The target is the ribosome maturation protein SDO1/SBDS C-terminal domain-containing protein from Agaricomycetes.

Target sequence: MRVRVTMPVNDGKRLREQIVEGAEKVEGDEMGQEEWEVVMLIDPGQFRVMNELLQKECKGKGRIETMSFAATASS

Starting antibody Fv, numbered sequentially along each chain: VH: EVQLVQSGAEVKKPGASVKVSCEASGYTIADYVTNWVRQATGQGPEWMGWMDLEYGFTGYAQKFQGRVTLTGDTSISTAYMELSSLRSEDTAVYYCARQRLDTTLNVRGILDLWGRGTLVTVSS VL: DIVMTQSPSILSASVGDRVTITCRASQTIRTYLAWYQQKPAEAPKLLIYKASTLQSGVPSRFSGSGSGTEFTLTISSLQPDDFGIYYCQQGFSALLNFGQGTKVEIK

This is the structural model for those sequences.
Amino acid sequence: MRVRVTMPVNDGKRLREQIVEGAEKVEGDEMGQEEWEVVMLIDPGQFRVMNELLQKECKGKGRIETMSFAATASS
Amino acid sequence: EVQLVQSGAEVKKPGASVKVSCEASGYTIADYVTNWVRQATGQGPEWMGWMDLEYGFTGYAQKFQGRVTLTGDTSISTAYMELSSLRSEDTAVYYCARQRLDTTLNVRGILDLWGRGTLVTVSS
Amino acid sequence: DIVMTQSPSILSASVGDRVTITCRASQTIRTYLAWYQQKPAEAPKLLIYKASTLQSGVPSRFSGSGSGTEFTLTISSLQPDDFGIYYCQQGFSALLNFGQGTKVEIK
């Protein structure tokens, strides 16, 4: 499944390696001034693990959302 | 004990549809991704798709895109697979399988619990 | 799609033999490989995941190794209960692909 993960940039710096290591493919990776955004293909079982990780490690400020194949649509 | 209980064997005509049920017993189906796999006699397993009933997410093998629909009812802990426009080549045993959940991102795509299978026979 | 190719297709061996089954992936799957055993009229049963980790309740005579594109399943001392068909399955892609199978016959 294709997902977009966003989180505060400092959390992103700390967690990036762990998050992208499990991905089948990383399609986008932007470390902005305030937020880190990554687009990647993951296993559906990893969605649950990642959602739990974001709640635990980003104090509720991290998000994971599905993306459609359409270039600008989120799932 | 943890198990997947599937609906009984079905005999269908070409062009019909079939809907196979898969009830989780001893665990909550919405807590896991459920996969569907079929196997024709004398052949290897063929993955059809997955569904996450909590979030409503699905993924389908390209071969079945447009003919397979995965659904479920969390109130009765049951997943469903519907295959339309049946052909004789669709004659197979259809399995539901639970995808293992892990607390790390290092575990992927493992089917640790399988139903006993549902034979679907497509004949004129 | 990741093509999983097993060899041999059929393996005949005697009780007590060491047997080895090979699985090759068409692209790297790192260590995301599982092995299943299927007996007649039964569903597949998980033996090994993550290439080398034994599933709970599986006898220690089973072992797995490999990474990338080449993987093996080894039975150190074949038992009468071990005949059946063995499948590898990749979990690197969410589009799970199985090998065509290896039948282990006792003879």

All structures and outcomes here are computed predictions, not measurements.

With heavy-chain A30I and light-chain S93G, predicted binding drops sharply. Heavy-chain Ala30 originally hydrogen-bonds through its backbone to target Arg48, while light-chain Ser93 only grazes target Glu24. The variant cannot be placed reliably on the target, so it is unclear whether the added bulk or the flexible glycine is responsible.

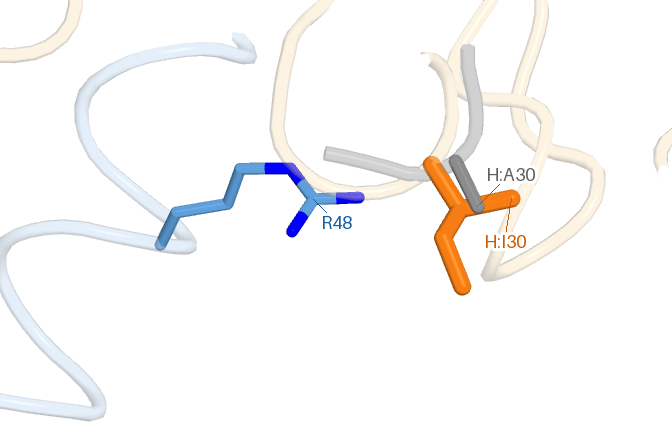
Heavy-chain A30I near target Arg48, with the old side chain gray, the new one orange and the target blue. Dashes in these pictures mark polar contacts in a single prediction; the discussion ignores those that don't recur across predictions.

The predicted effect of heavy-chain Y55R with light-chain A94L is a reduction in binding. Light-chain Leu94 gains a backbone hydrogen bond to target Glu24 and packs against Ile42 and Asp43. However, heavy-chain Arg55 gives up the tyrosine's hydrogen bond to target Asn51 and puts positive charge beside target Arg48. That repulsion may outweigh the new contacts.

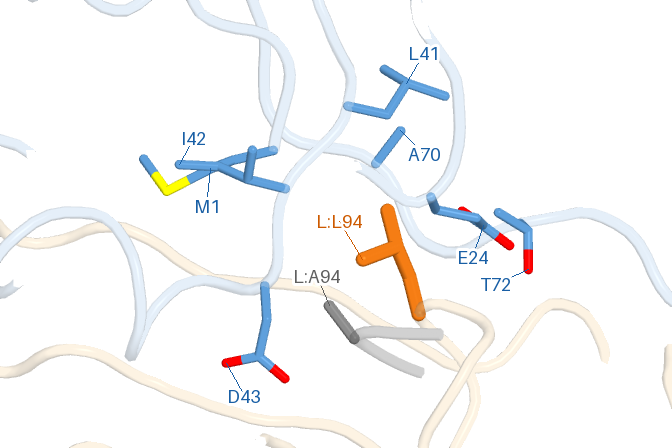
Light-chain A94L among target Glu24, Ile42 and Asp43.

Heavy-chain D52Y with heavy-chain Q99H gives a predicted gain in affinity. Tyr52 trades a salt bridge with target Arg48 for packing on target Pro44. His99 keeps the glutamine's hydrogen bond to target Asp43 and also packs against it. Closer ring packing plausibly pays for the lost charge pair, though neither mutation is tested alone. Both enter the running best.

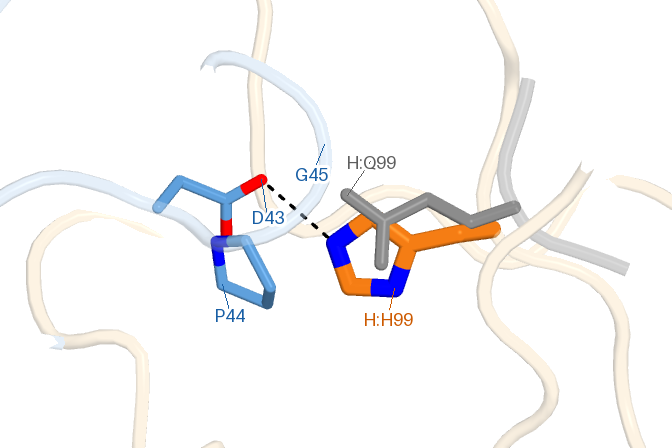
Heavy-chain Q99H beside target Asp43, Pro44 and Gly45.

Heavy-chain V107L leaves modelled binding about where it is. Valine and leucine both just brush target Gln46, so the extra carbon apparently finds little to bury against. The running best is unchanged.

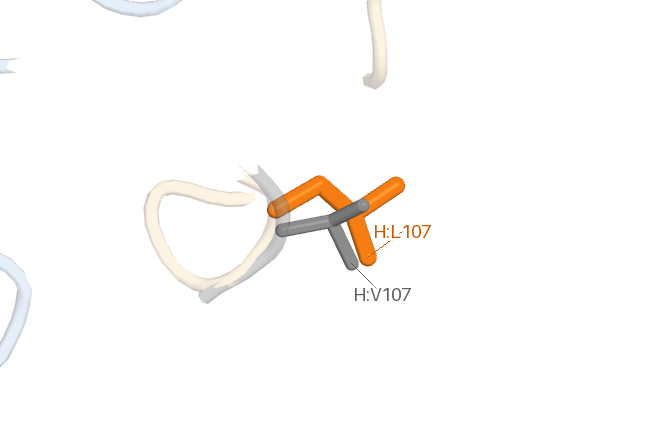
Heavy-chain V107L, with no target residue near enough to draw.

Next come heavy-chain T104R and light-chain S93N, and predicted binding is essentially unaffected. Heavy-chain Arg104 loses the threonine's faint touch on target Val49 and finds no stable partner. Light-chain Asn93 now rests against target Glu24, but heavy-chain Tyr52 comes off target Pro44. These shifts may cancel, and neither mutation is kept.

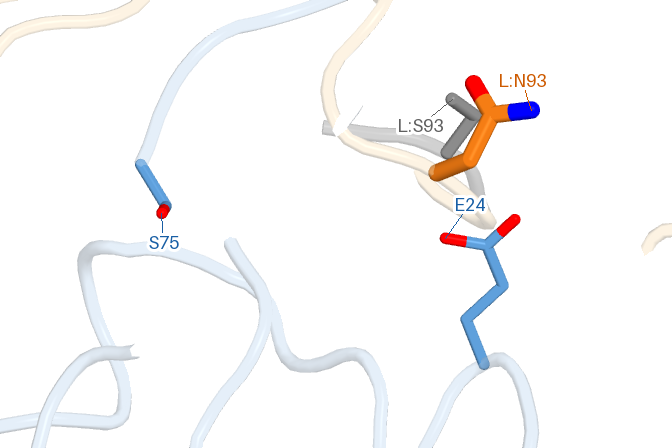
Light-chain S93N near target Glu24 and Ser75.

If heavy-chain V107L is combined with light-chain A94N, binding is predicted to be better. Light-chain Asn94 hydrogen-bonds to the backbone of target Ile42, which alanine only skims. The heavy-chain Leu107 backbone and heavy-chain Arg108 both gain hydrogen bonds to target Gln46. Since V107L alone is neutral, the benefit probably comes from the asparagine or from the pairing. Both are carried forward.

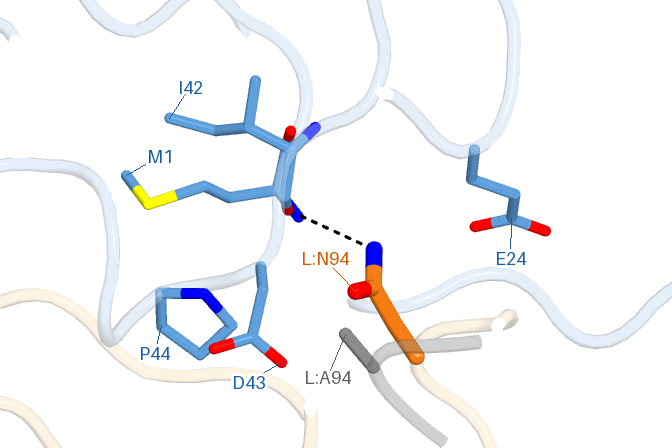
Light-chain A94N beside target Glu24, Ile42 and Asp43.

Given heavy-chain L105I, computed binding falls. Leucine lies across target Gln46, Val49 and Met50, all on one helix. Isoleucine makes a backbone hydrogen bond to Gln46 but packs only on Met50, and heavy-chain Leu107 loses its own bond to Gln46. Branching nearer the backbone seems to fit this surface less well.

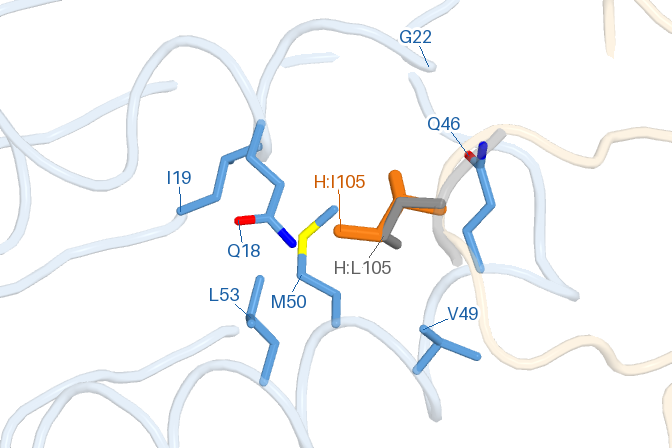
Heavy-chain L105I facing target Gln46, Val49 and Met50.

Judged against the running best, light-chain R30K with light-chain Y32S reduces predicted binding. Arg30 hydrogen-bonds to the backbone of target Glu21, which the shorter lysine hardly reaches. Ser32 loses the tyrosine's slight contact with target Glu21 and Gly22. Either loss could matter, but retaining the positive charge is not enough in this pair.

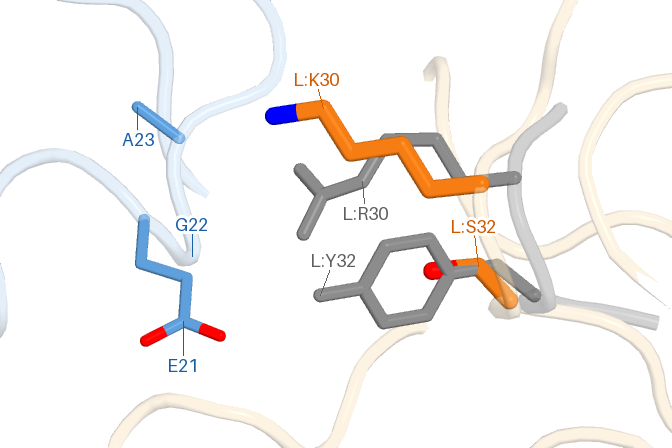
Light-chain R30K and Y32S opposite target Glu21, Gly22 and Ala23.

Heavy-chain V33F shows a large loss in predicted affinity. Phenylalanine keeps the valine's packing on target Pro44 and adds Met1. Elsewhere, though, the salt bridge from heavy-chain Glu54 to target Arg48 disappears, as does the bond from light-chain Asn94 to target Ile42. The ring is probably too large here and unsettles the surrounding polar contacts.

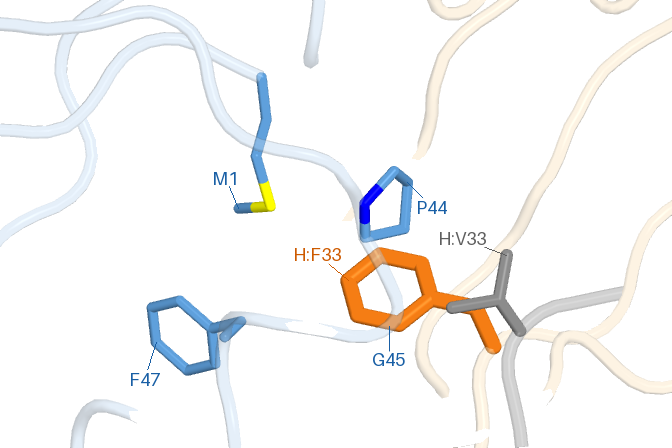
Heavy-chain V33F by target Met1, Pro44 and Phe47.

Heavy-chain G109S and light-chain L95Y together weaken modelled binding. Heavy-chain Ser109 retains the glycine's backbone hydrogen bond to target Asp43 and adds a side-chain bond. Light-chain Tyr95 loses the leucine's packing on target Ala73, and light-chain Asn94 switches from target Ile42 to Met1. Heavy-chain Leu105 and Arg108 also lose some packing, so the extra bond may cost too much rearrangement.

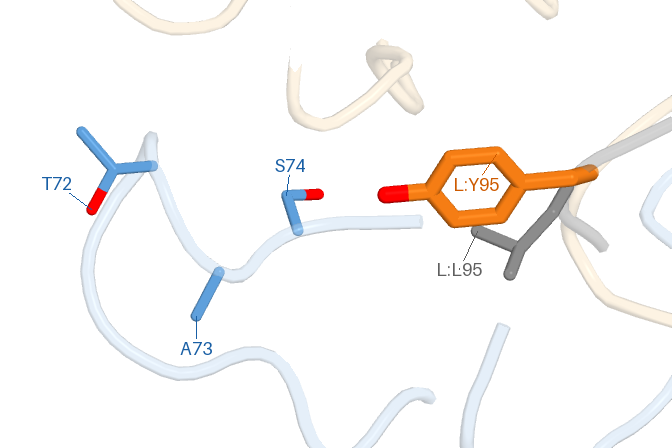
Light-chain L95Y near target Thr72, Ala73 and Ser74.

With heavy-chain L107N, predicted binding is little changed, and leucine stays. Both residues hydrogen-bond to target Gln46 through the backbone, which likely explains why a polar side chain serves about as well as a greasy one.

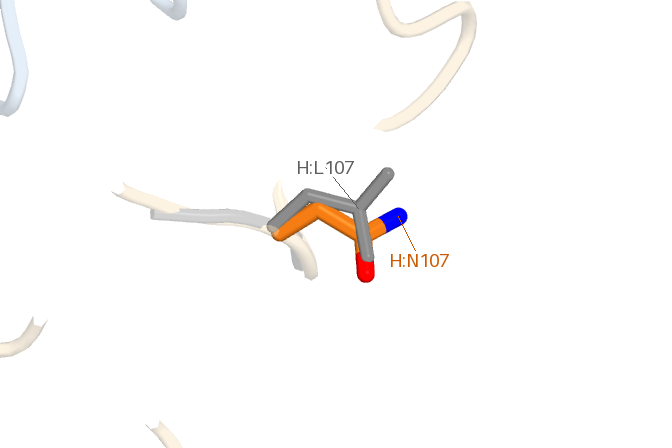
Heavy-chain L107N, with no target residue within drawing range.

If heavy-chain F57R and light-chain N94S are made, binding is expected to be poorer. Heavy-chain Phe57 packs against target Met1, Phe47, Thr66 and Phe69. Arginine adds hydrogen bonds to target Thr66 and the Met67 backbone but leaves both aromatic partners. Light-chain Ser94 bonds through its backbone to target Glu24, giving up the link to Ile42. The whole pose shifts, suggesting that the new bonds do not replace the old anchors.

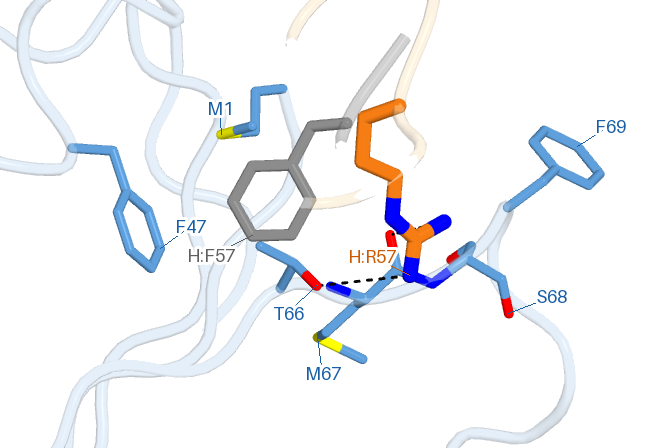
Heavy-chain F57R among target Met1, Phe47, Thr66 and Met67.

Given heavy-chain Y55N and heavy-chain R108D, predicted binding plummets. Tyr55 packs on target Phe47, while Arg108 hydrogen-bonds to target Gln46 and the Gly22 backbone and lies against Glu24 and Asp43. No dependable pose emerges for the variant. Aspartate would plausibly be repelled by those acidic residues, but losing the tyrosine may contribute too.

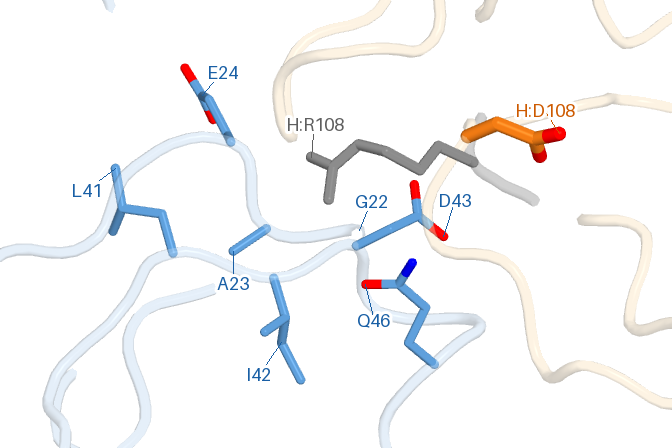
Heavy-chain R108D, laid onto the earlier design's pose, near target Gly22, Glu24, Asp43 and Gln46.

The predicted effect of heavy-chain N106L is an improvement. Asparagine only skims target Gln46, whereas leucine packs on target Glu21, presumably against the nonpolar stem of its side chain. This mutation joins the running best.

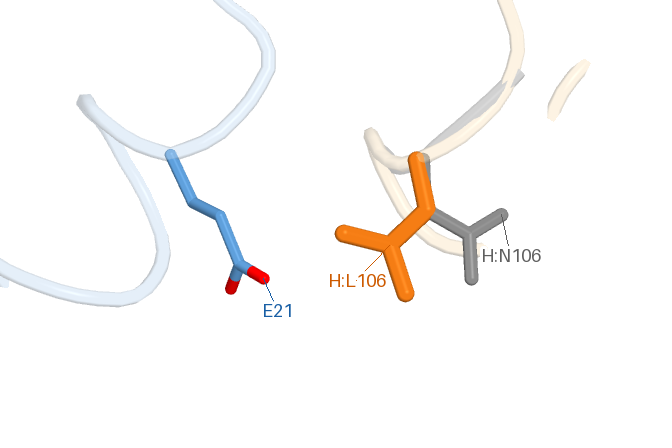
Heavy-chain N106L beside target Glu21.

Heavy-chain Y55K with heavy-chain L106P brings a steep loss in computed affinity. Lys55 scarcely contacts target Phe47, where the tyrosine packs, and Pro106 largely lets go of target Glu21. Heavy-chain Leu105 also moves from target Gln46 to Gln18, hinting that proline reshapes the loop. The two effects cannot be separated.

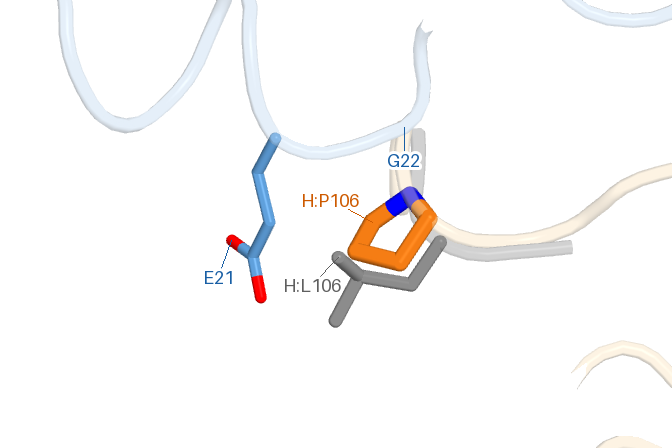
Heavy-chain L106P near target Glu21 and Gly22.

Heavy-chain Y55V weakens predicted binding. Valine still packs on target Phe47 and also reaches Met1, but heavy-chain Phe57 loses target Phe47 and Thr66, and heavy-chain Leu105 loses its packing on target Gln46. The tyrosine ring may help hold its neighbors in place.

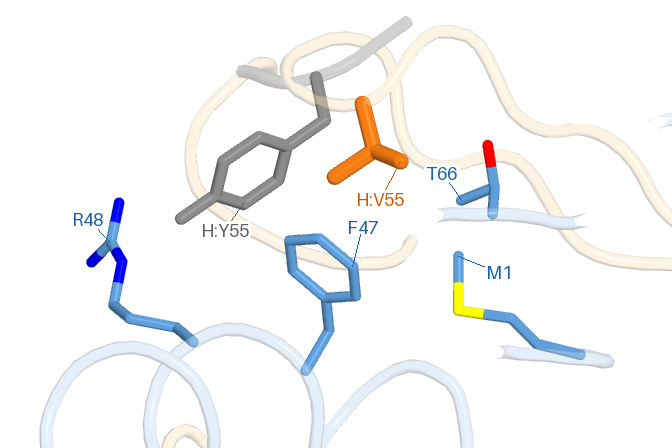
Heavy-chain Y55V among target Met1, Phe47, Arg48 and Thr66.

The best design overall carries heavy-chain D52Y, Q99H, N106L and V107L plus light-chain A94N. It is predicted to bind far better than the start, with moderate confidence in the modelled interface.

Final sequence: VH: EVQLVQSGAEVKKPGASVKVSCEASGYTIADYVTNWVRQATGQGPEWMGWMYLEYGFTGYAQKFQGRVTLTGDTSISTAYMELSSLRSEDTAVYYCARHRLDTTLLLRGILDLWGRGTLVTVSS VL: DIVMTQSPSILSASVGDRVTITCRASQTIRTYLAWYQQKPAEAPKLLIYKASTLQSGVPSRFSGSGSGTEFTLTISSLQPDDFGIYYCQQGFSNLLNFGQGTKVEIK

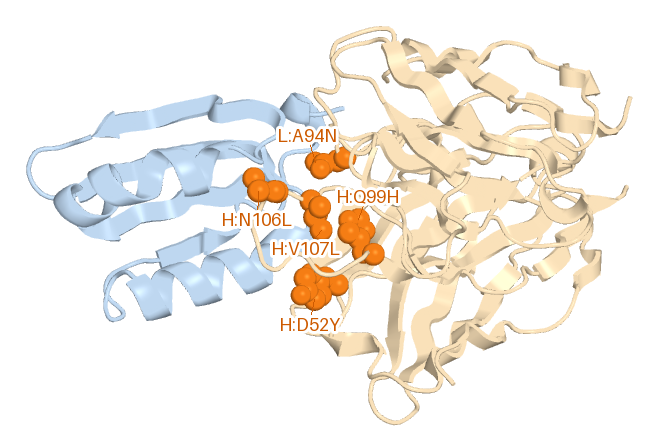
The final complex, with the target pale blue, the binder pale orange and the changed side chains as orange spheres.

The predictions favor covering target Met1, Pro44, Phe47 and Thr66 with heavy-chain aromatics at Trp50, Tyr55 and Phe57, alongside a small Val33. Every design that replaces Tyr55 fares worse. Target Arg48 pairs with heavy-chain Asp31 and Glu54, so acidic side chains appear to suit that edge.

Around target Glu24, Asp43 and Gln46, the models favor hydrogen bonding from heavy-chain His99 and Arg108 and the backbones of Leu107 and Gly109, with light-chain Phe92 packing on Glu24. They also favor leucine at heavy-chain 105 for the Val49 and Met50 patch, leucine at heavy-chain 106 against target Glu21, and light-chain Arg30 reaching that residue's backbone. Asparagine looks useful at light-chain 94, although its bond to target Ile42 is not evident in the final model. The side chain at heavy-chain 107 seems to matter little.

Single mutations argue against phenylalanine at heavy-chain 33, valine at 55 and isoleucine at 105. Paired mutations suggest, less firmly, avoiding positive charge beside target Arg48, negative charge at heavy-chain 108 and proline at heavy-chain 106. Throughout, a new contact tends to pay off in the predictions only when the surrounding interface stays largely intact.